Scientist: How does a binder grip a surface that mixes exposed hydrophobic side chains with many acidic ones? Covering the former is favorable, but burying a carboxylate without a partner costs energy. That is the problem at this largely helical site on a bacterial methylated-DNA-[protein]-cysteine S-methyltransferase DNA binding domain-containing protein.

The target sequence is: MQPFTRAVIEQIKSIPPGKVMTYGGVAAAAGSPRAARQVVRILHSMSAKYELPWHRVVNAKGEIALHDDESRFLQQSLLEDEGVEIGIGGRIDLAVYGI

The starting nanobody is: QVQLVESGGGLVQAGDSLRLSCAASGRTRNVLAFAWFRQAPGKEREFVAAIYWITGRTYYADSVRGRFTISKDNAKNTVNLRMNSLKSEDTAIYYCAALQPFSGDSYDDEESYIYWGQGTQVTVSS

The two are predicted to dock like this:
């Protein structure tokens, strides 16, 4: 496993319930601040295998960025169960929930 | 990890009804959908029915549409398959399976499922 991939996995595992990180924030914490797209690819390929809290990663606007409706509804449900408030536009207040 | 345990299989006569149940445990909240697949002796495993967990959307193979009904019980984390008007062609091992996140509309693709039960035998005698 590449060092960056391991760092991303560990960073995502560390996000506590009720908090979120952005894709770019995860990339920066893992040592490559410009690698947000690689974080997306790691989430897609490794979330099931490593049981990652993938639902706790959102875009820079605090939005659920998944394209398909079923996955977006699942992510929203998981976050709401952890006490994260999601606004009308699907937007999460990163000042409150972001780390 | 999601664990799936099927029950309710058995020997019935053509025209009978039967209800299968699938009990899910573990990290079931990360499952996008649940499905039933079946495998008759000497045949490939084939899709039977699926239900998306949040929306409740359901899909059926043509061979069972109108006869089988998939349903869920959120409180019990169970998925049920009611099978009416059973035919000898419905004889198979029935498997419960869970669809991984990010699989979108791949509900009928066996390779998109990563959690599987052990299966329950349904035998329909003529």
């Amino acid at each position: 496993m590449q060092p960056f991939t391991r760092a991303v996995i560990e960073q995502i595992k560390s996000i506590p319930p009720g908090k979120v990180m952005t894709y770019g924030g995860v990339a920066a914490a893992a040592g490559s601040p410009r690698a947000a797209r690689q974080v997306v690819r790691i989430l897609h390929s490794m979330s099931a295998k490593y049981e990652l809290p993938w639902h706790r990663v959102v875009n820079a606007k605090g939005e659920i960025a998944l394209h398909d409706d079923e996955s977006r509804f699942l992510q929203q449900s998981l976050l709401e169960d952890e006490g994260v408030e999601i606004g009308i536009g699907g937007r999460i207040d990163l000042a409150v929930y972001g780390i | 990890q999601v664990q799936l345990v099927e029950s309710g299989g058995g020997l019935v006569q053509a025209g009978d009804s039967l209800r299968l149940s699938c009990a899910a445990s573990g990290r079931t909240r990360n499952v996008l959908a649940f499905a039933w697949f079946r495998q008759a002796p000497g045949k490939e495993r084939e899709f039977v029915a699926a239900i998306y967990w949040i929306t409740g959307r359901t899909y059926y193979a043509d061979s069972v549409r109108g006869r089988f009904t998939i349903s869920k019980d959120n409180a019990k984390n169970t998925v049920n398959l009611r099978m009416n008007s059973l035919k000898s062609e419905d004889t198979a091992i029935y498997y419960c399976a869970a669809l991984q996140p990010f699989s979108g509309d791949s509900y009928d693709d066996e390779e998109s499922y990563i959690y599987w039960g052990q299966g329950t035998q349904v035998t329909v005698s003529s």

Colleague: Numbering is sequential along each chain, with no antibody scheme. All the structures and outcomes here are computed rather than measured, so real binding may differ.

Scientist: Take the starting nanobody as the working design. What happens with p.Arg29Thr + p.Gly104Thr?

Colleague: The pair is predicted to impair binding severely. In the working design, CDR1's Arg29 lies against target Leu78 and forms a salt bridge with Asp81, while CDR3's Gly104 grazes target Asp68. The variant cannot be placed reliably, so its contacts are unknown and the cost cannot be assigned to either edit.

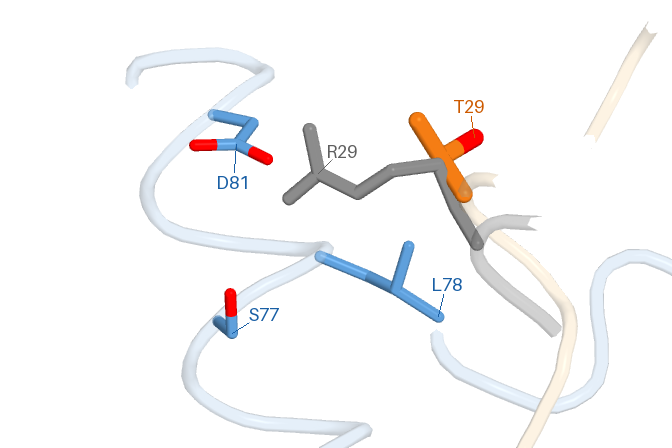
The p.Arg29Thr edit near target Ser77, Leu78 and Asp81, with the old side chain gray, the new one orange and target residues blue. In every panel, a dashed line is a polar contact in that particular model; some don't hold up in repeat predictions, and the text doesn't count them.

Scientist: And p.Arg29Thr by itself?

Colleague: It is predicted to impair binding, though less than the pair, and its placement is also uncertain. Threonine has neither arginine's reach nor its charge, so it probably leaves target Asp81 unpartnered. The comparison suggests that Thr104 adds a cost of its own.

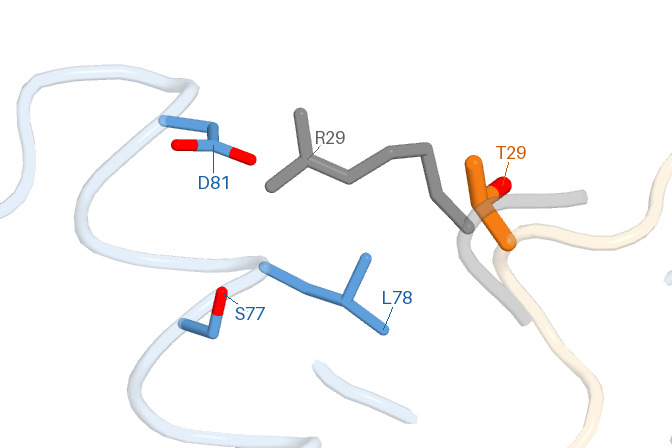
The p.Arg29Thr edit beside target Ser77, Leu78 and Asp81.

Scientist: What about p.Arg29Asp + p.Tyr52Leu?

Colleague: That is predicted to destabilize the complex greatly. No dependable arrangement emerges, but aspartate would put a negative charge near target Asp81, and leucine removes the CDR2 ring resting against target Glu70. Either could contribute. The working design keeps Arg29 and Tyr52.

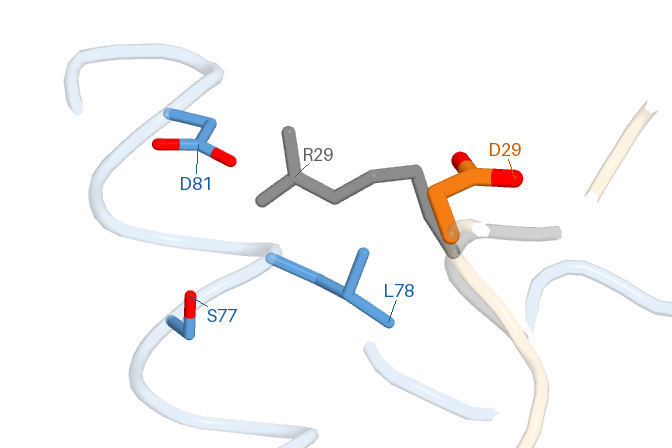
The p.Arg29Asp edit with target Ser77, Leu78 and Asp81.

Scientist: How does p.Ile114Leu fare?

Colleague: Predicted binding is essentially unchanged. This CDR3 residue only brushes target Ala48 as either isomer, so its branching probably matters little. The edit is not kept.

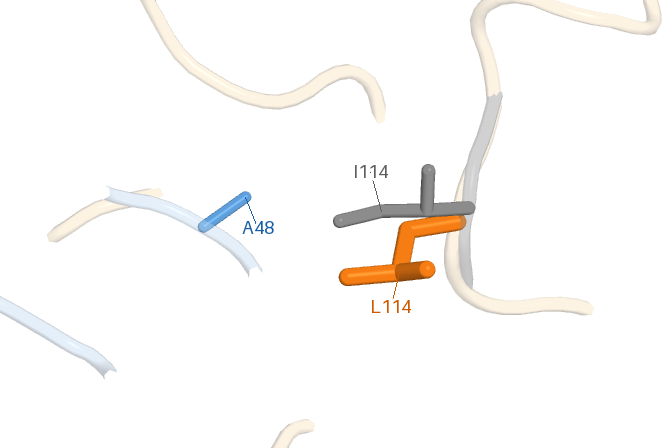
The p.Ile114Leu edit near target Ala48.

Scientist: What does p.Ile54Val + p.Pro101Trp do?

Colleague: It is predicted to impair binding sharply. The nanobody's Ile54, in CDR2, covers target Phe73 and Leu74, and its Pro101, in CDR3, sits against the target's Trp54. The variant's position is too uncertain to read contacts from. Tryptophan could crowd that spot and remove proline's backbone restraint, but this pair alone cannot separate the edits.

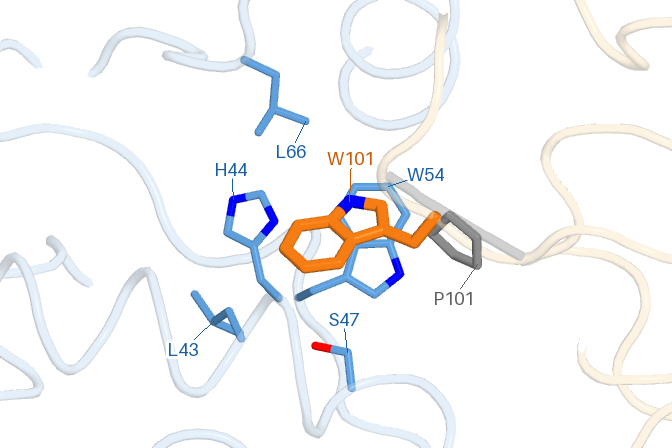
The p.Pro101Trp edit among target Leu43, His44, Ser47, Trp54 and Leu66.

Scientist: And p.Ile54Val + p.Thr55Ser?

Colleague: This variant is predicted to improve binding, and it becomes the working design. Val54 still covers target Phe73 and Leu74 and also meets Ser77. Ser55 keeps threonine's hydrogen bond to target Glu70 and its contact with Phe73, though it no longer presses against Glu70. Slightly smaller side chains may let CDR2 settle better, but neither edit earns the credit alone. Valine's presence here points to Trp101 as the likelier problem in the previous variant.

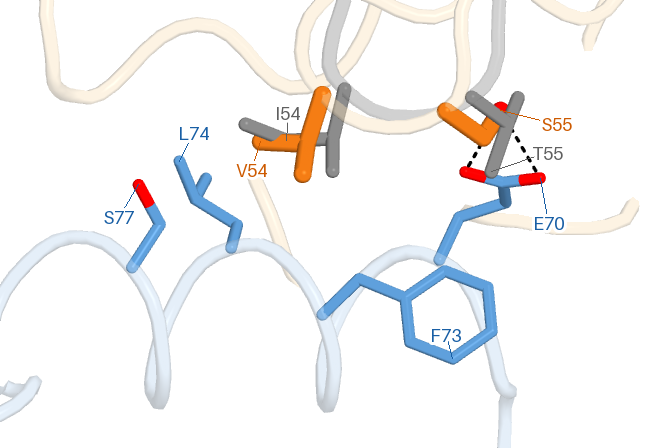
The p.Ile54Val + p.Thr55Ser edits facing target Glu70, Phe73, Leu74 and Ser77.

Scientist: What comes of p.Arg27Tyr + p.Tyr115Pro?

Colleague: Predicted stability stays about level, and neither edit is retained. In CDR1, Tyr27 lies against target Glu51 as arginine does, but without the salt bridge. In CDR3, Pro115 gives up tyrosine's faint touch on target Ala48. Unless the edits offset each other, that salt bridge seems dispensable.

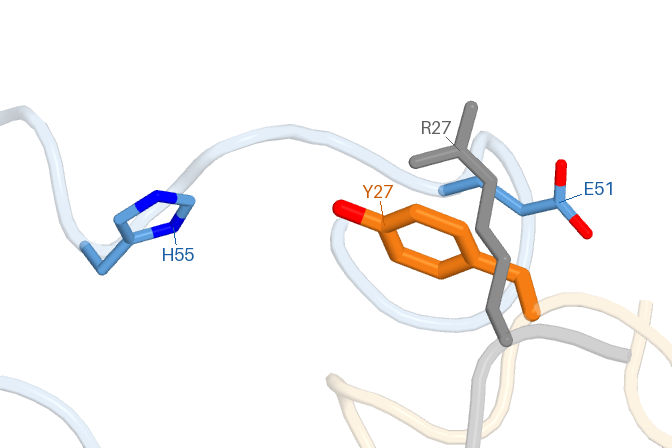
The p.Arg27Tyr edit near target Glu51 and His55.

Scientist: What about p.Tyr52Phe?

Colleague: Removing that hydroxyl is predicted to stabilize the complex, so Phe52 joins the working design. The ring still rests against target Glu70, and the hydroxyl may have been costly to bury there. Contacts also shift elsewhere. The nanobody's Gly104 gains a backbone hydrogen bond to target Asp68, although its Asp105 comes close to that same negative charge. Its Asn30 loses a hydrogen bond to target Trp54, and its Val54 leaves Ser77. The benefit may therefore involve a broader adjustment.

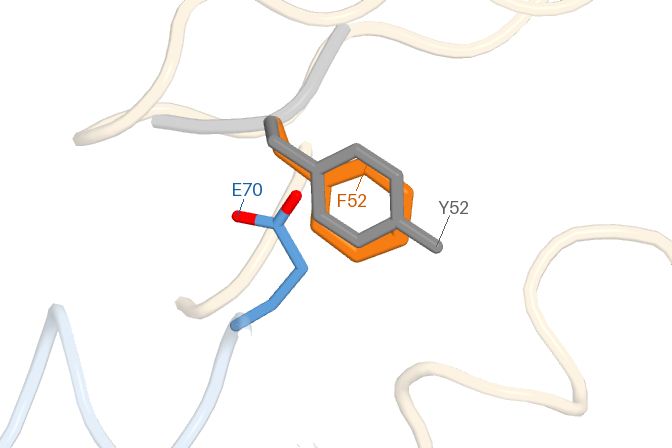
The p.Tyr52Phe edit beside target Glu70.

Scientist: How does p.Pro101His + p.Ser103Lys compare?

Colleague: It is predicted to destabilize the complex badly, so the working design stands. Before the edits, Pro101 meets target Trp54 and Ser103 skims target Asp68 and Ser71. Afterwards, the nanobody has no trustworthy placement. Both variants replacing Pro101 with a larger ring fare poorly, suggesting a need for its compact shape, though both carry another edit.

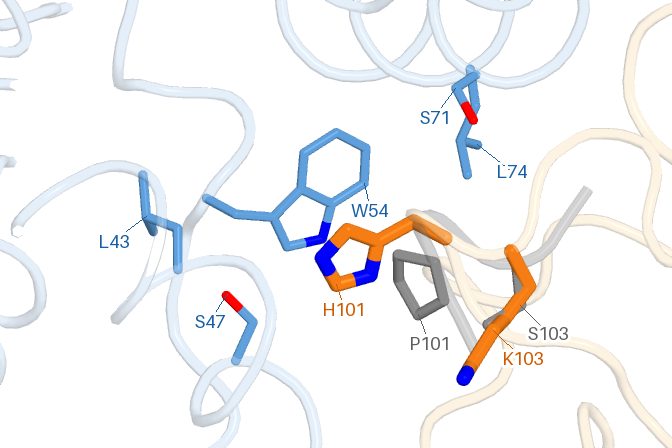
The p.Pro101His + p.Ser103Lys edits near target Leu43, Ser47, Trp54, Ser71 and Leu74.

Scientist: And p.Trp53Thr + p.Gly104Lys?

Colleague: Together they are predicted to improve binding, and both enter the working design. CDR2 position 53 has no lasting target contact before or after. Lys104 keeps the backbone hydrogen bond to target Asp68, lies along Asp68 and Glu70, and forms a salt bridge with Asp69. The nanobody's Arg57 also pairs with Asp69, and its Asp105 no longer sits close to Asp68. A long, positive side chain plausibly suits this acidic stretch where a short, neutral threonine would not, but an indirect contribution from Thr53 remains possible.

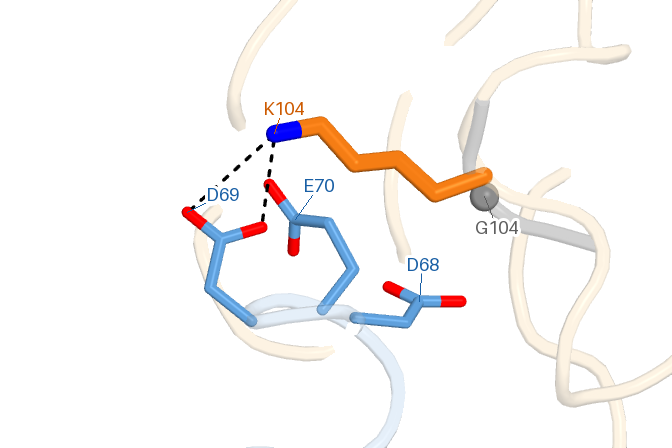
The p.Gly104Lys edit with target Asp68, Asp69 and Glu70.

Scientist: What happens with p.Glu111Asp + p.Ile114Leu?

Colleague: There is no appreciable change in predicted binding, and the pair is left out. CDR3 position 111 stays clear of the target with either acid. Leu114 picks up a glancing contact with target Ala48, apparently too light to matter.

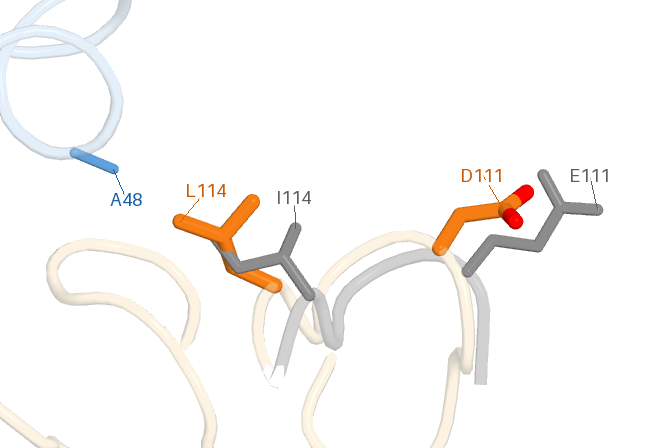
The p.Glu111Asp + p.Ile114Leu edits, with target Ala48.

Scientist: What about p.Phe34Tyr + p.Gln100Met?

Colleague: That combination is predicted to impair binding. CDR1 position 34 does not engage the target with either ring, while in CDR3, Met100 loses glutamine's contact with target Ala48. The nanobody's Phe102 gains contact with target Ser47 but loses its backbone hydrogen bond to Ser71. Its Leu32 also leaves Ser71, and its Arg57 no longer pairs with Asp69. These scattered changes suggest that the loops shift, and either edit could be responsible.

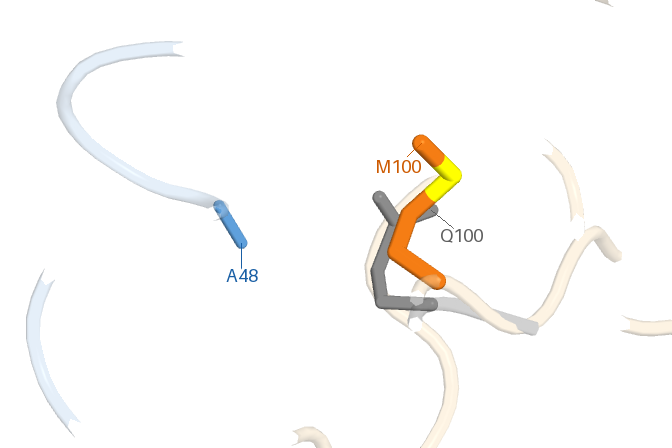
The p.Gln100Met edit near target Ala48.

Scientist: And p.Asn30Ser + p.Phe34Tyr?

Colleague: The edits are predicted to destabilize the complex. In the current working design, CDR1's Asn30 again has its hydrogen bond to target Trp54. The shorter serine only grazes target Trp54, Leu74 and Leu78, which could explain the loss. However, Tyr34, still away from the target, is shared with the previous variant and might disturb the nanobody internally. Neither variant is carried forward.

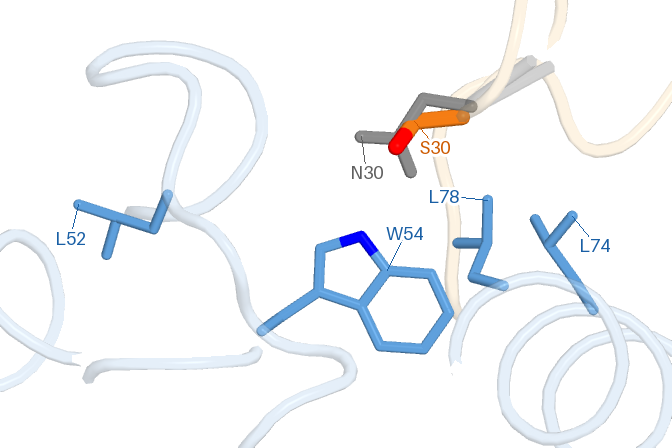
The p.Asn30Ser edit among target Leu52, Trp54, Leu74 and Leu78.

Scientist: What does p.Asp109Ser + p.Glu111Asp do?

Colleague: It leaves predicted binding much the same and is not adopted. Neither CDR3 position holds a contact with the target, before or after. Removing a negative charge away from the interface seems to offer little, even against an acidic site.

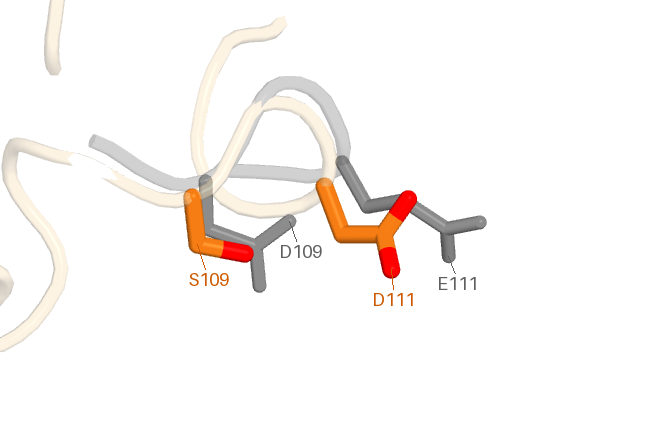
The p.Asp109Ser + p.Glu111Asp edits, with no target residue close enough to draw.

Scientist: How about p.Val54Pro?

Colleague: Proline here is predicted to impair binding, so valine stays. Pro54 still touches target Phe73 and Leu74. Its neighbor Ser55 gains a backbone hydrogen bond to target Glu70 but loses Phe73, and the nanobody's Leu32 loses target Ser71. Proline's constrained backbone may reshape CDR2 at a cost that the new bond does not repay.

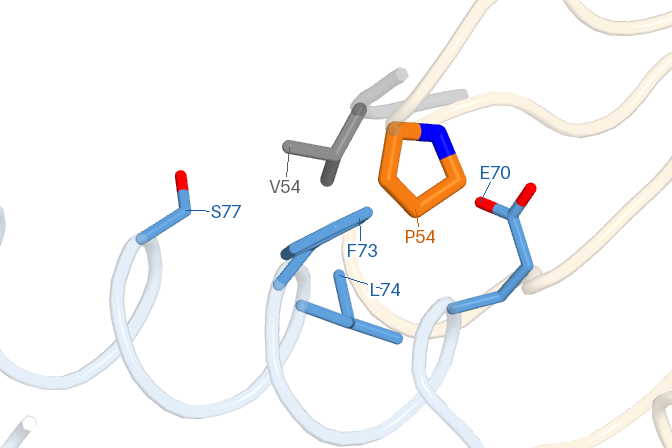
The p.Val54Pro edit facing target Glu70, Phe73, Leu74 and Ser77.

Scientist: What comes of p.Leu32Val + p.Phe102Met?

Colleague: This pair is predicted to destabilize the complex substantially and is set aside. In CDR1, Val32 keeps target Glu70 and Leu74 but misses Ser71. In CDR3, Met102 keeps phenylalanine's contacts with target His44, Trp54 and Leu66 and the backbone bond to Ser71, and even adds Leu43. Meanwhile, the nanobody's Lys104 loses its hold on target Asp68, and its Arg57 loses Asp69. A shorter branch and a flexible chain may brace the loops less well than leucine and a rigid ring, though their shares are unknown.

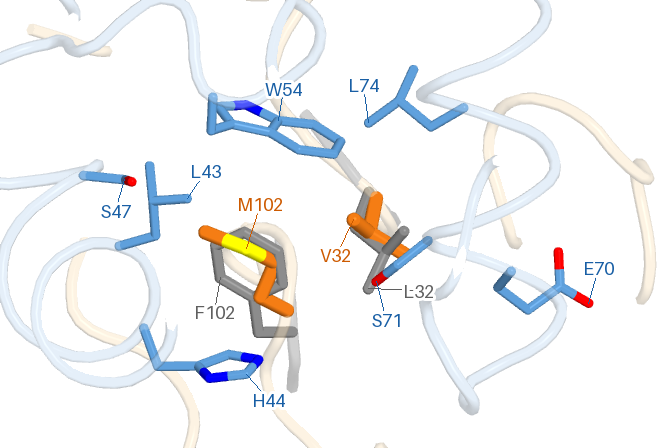
The p.Leu32Val + p.Phe102Met edits amid target Leu43, His44, Ser47, Trp54, Glu70, Ser71 and Leu74.

Scientist: And p.Gln100Arg + p.Ser103Gly?

Colleague: The predicted complex is about as stable as before, so these edits are not kept. Arg100 touches target Ala48 more lightly than glutamine does, and position 103 skims target Asp68 either way. The nanobody's Pro101 and Ile114 now meet Ala48, and its Tyr115 hydrogen-bonds to target Glu51. Its Arg27 no longer rests against Glu51, and its Leu32 leaves Ser71. The gains and losses appear to cancel.

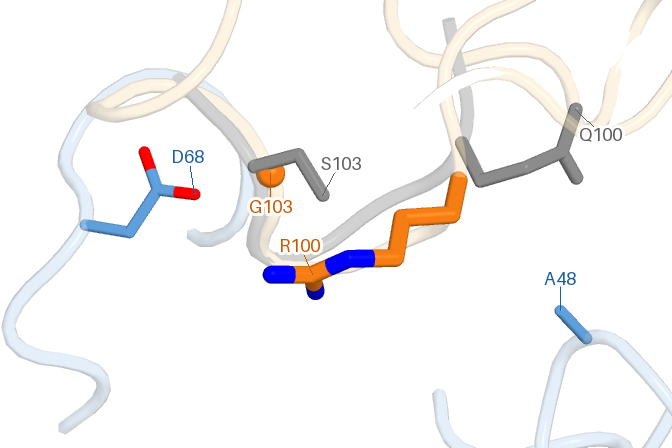
The p.Gln100Arg + p.Ser103Gly edits near target Ala48 and Asp68.

Scientist: Which design comes out best overall?

Colleague: The one carrying p.Tyr52Phe + p.Trp53Thr + p.Ile54Val + p.Thr55Ser + p.Gly104Lys. It is predicted to improve binding greatly over the start, with a confidently modelled interface.

Its sequence is: QVQLVESGGGLVQAGDSLRLSCAASGRTRNVLAFAWFRQAPGKEREFVAAIFTVSGRTYYADSVRGRFTISKDNAKNTVNLRMNSLKSEDTAIYYCAALQPFSKDSYDDEESYIYWGQGTQVTVSS

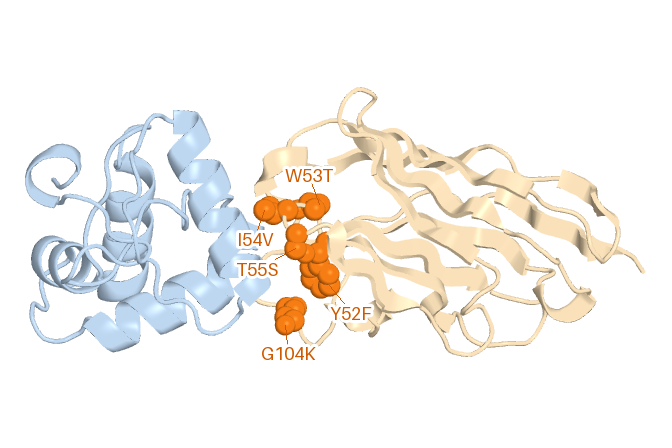
The whole final complex, with the target pale blue, the nanobody pale orange and the side chains that differ from the start as orange spheres.

Scientist: So what does this target want from a binder?

Colleague: The predictions favor long, positive side chains at its acidic patches: the nanobody's Arg29 at target Asp81, and its Lys104 and Arg57 at target Asp69. The salt bridge to target Glu51 looks less important.

For the hydrophobic surface, they favor compact Pro101 and aromatic Phe102 against target Trp54, Leu32 against Leu74, and the nanobody's Val54 over Phe73 and Leu74. Beside target Glu70, they favor a ring without a hydroxyl at nanobody position 52 and a small hydrogen-bonding residue at 55. Asn30, with its bond to target Trp54, also seems worth keeping.

In the nanobody, they argue against shortening and neutralizing Arg29, and against proline at 54. With less certainty, because the edits come in pairs, they disfavor an acid at 29, large rings at 101, threonine at 104, tyrosine at 34, and replacing Leu32 and Phe102 together. Modest edits at 109, 111 and 114, on or beyond the rim of the interface, make little predicted difference.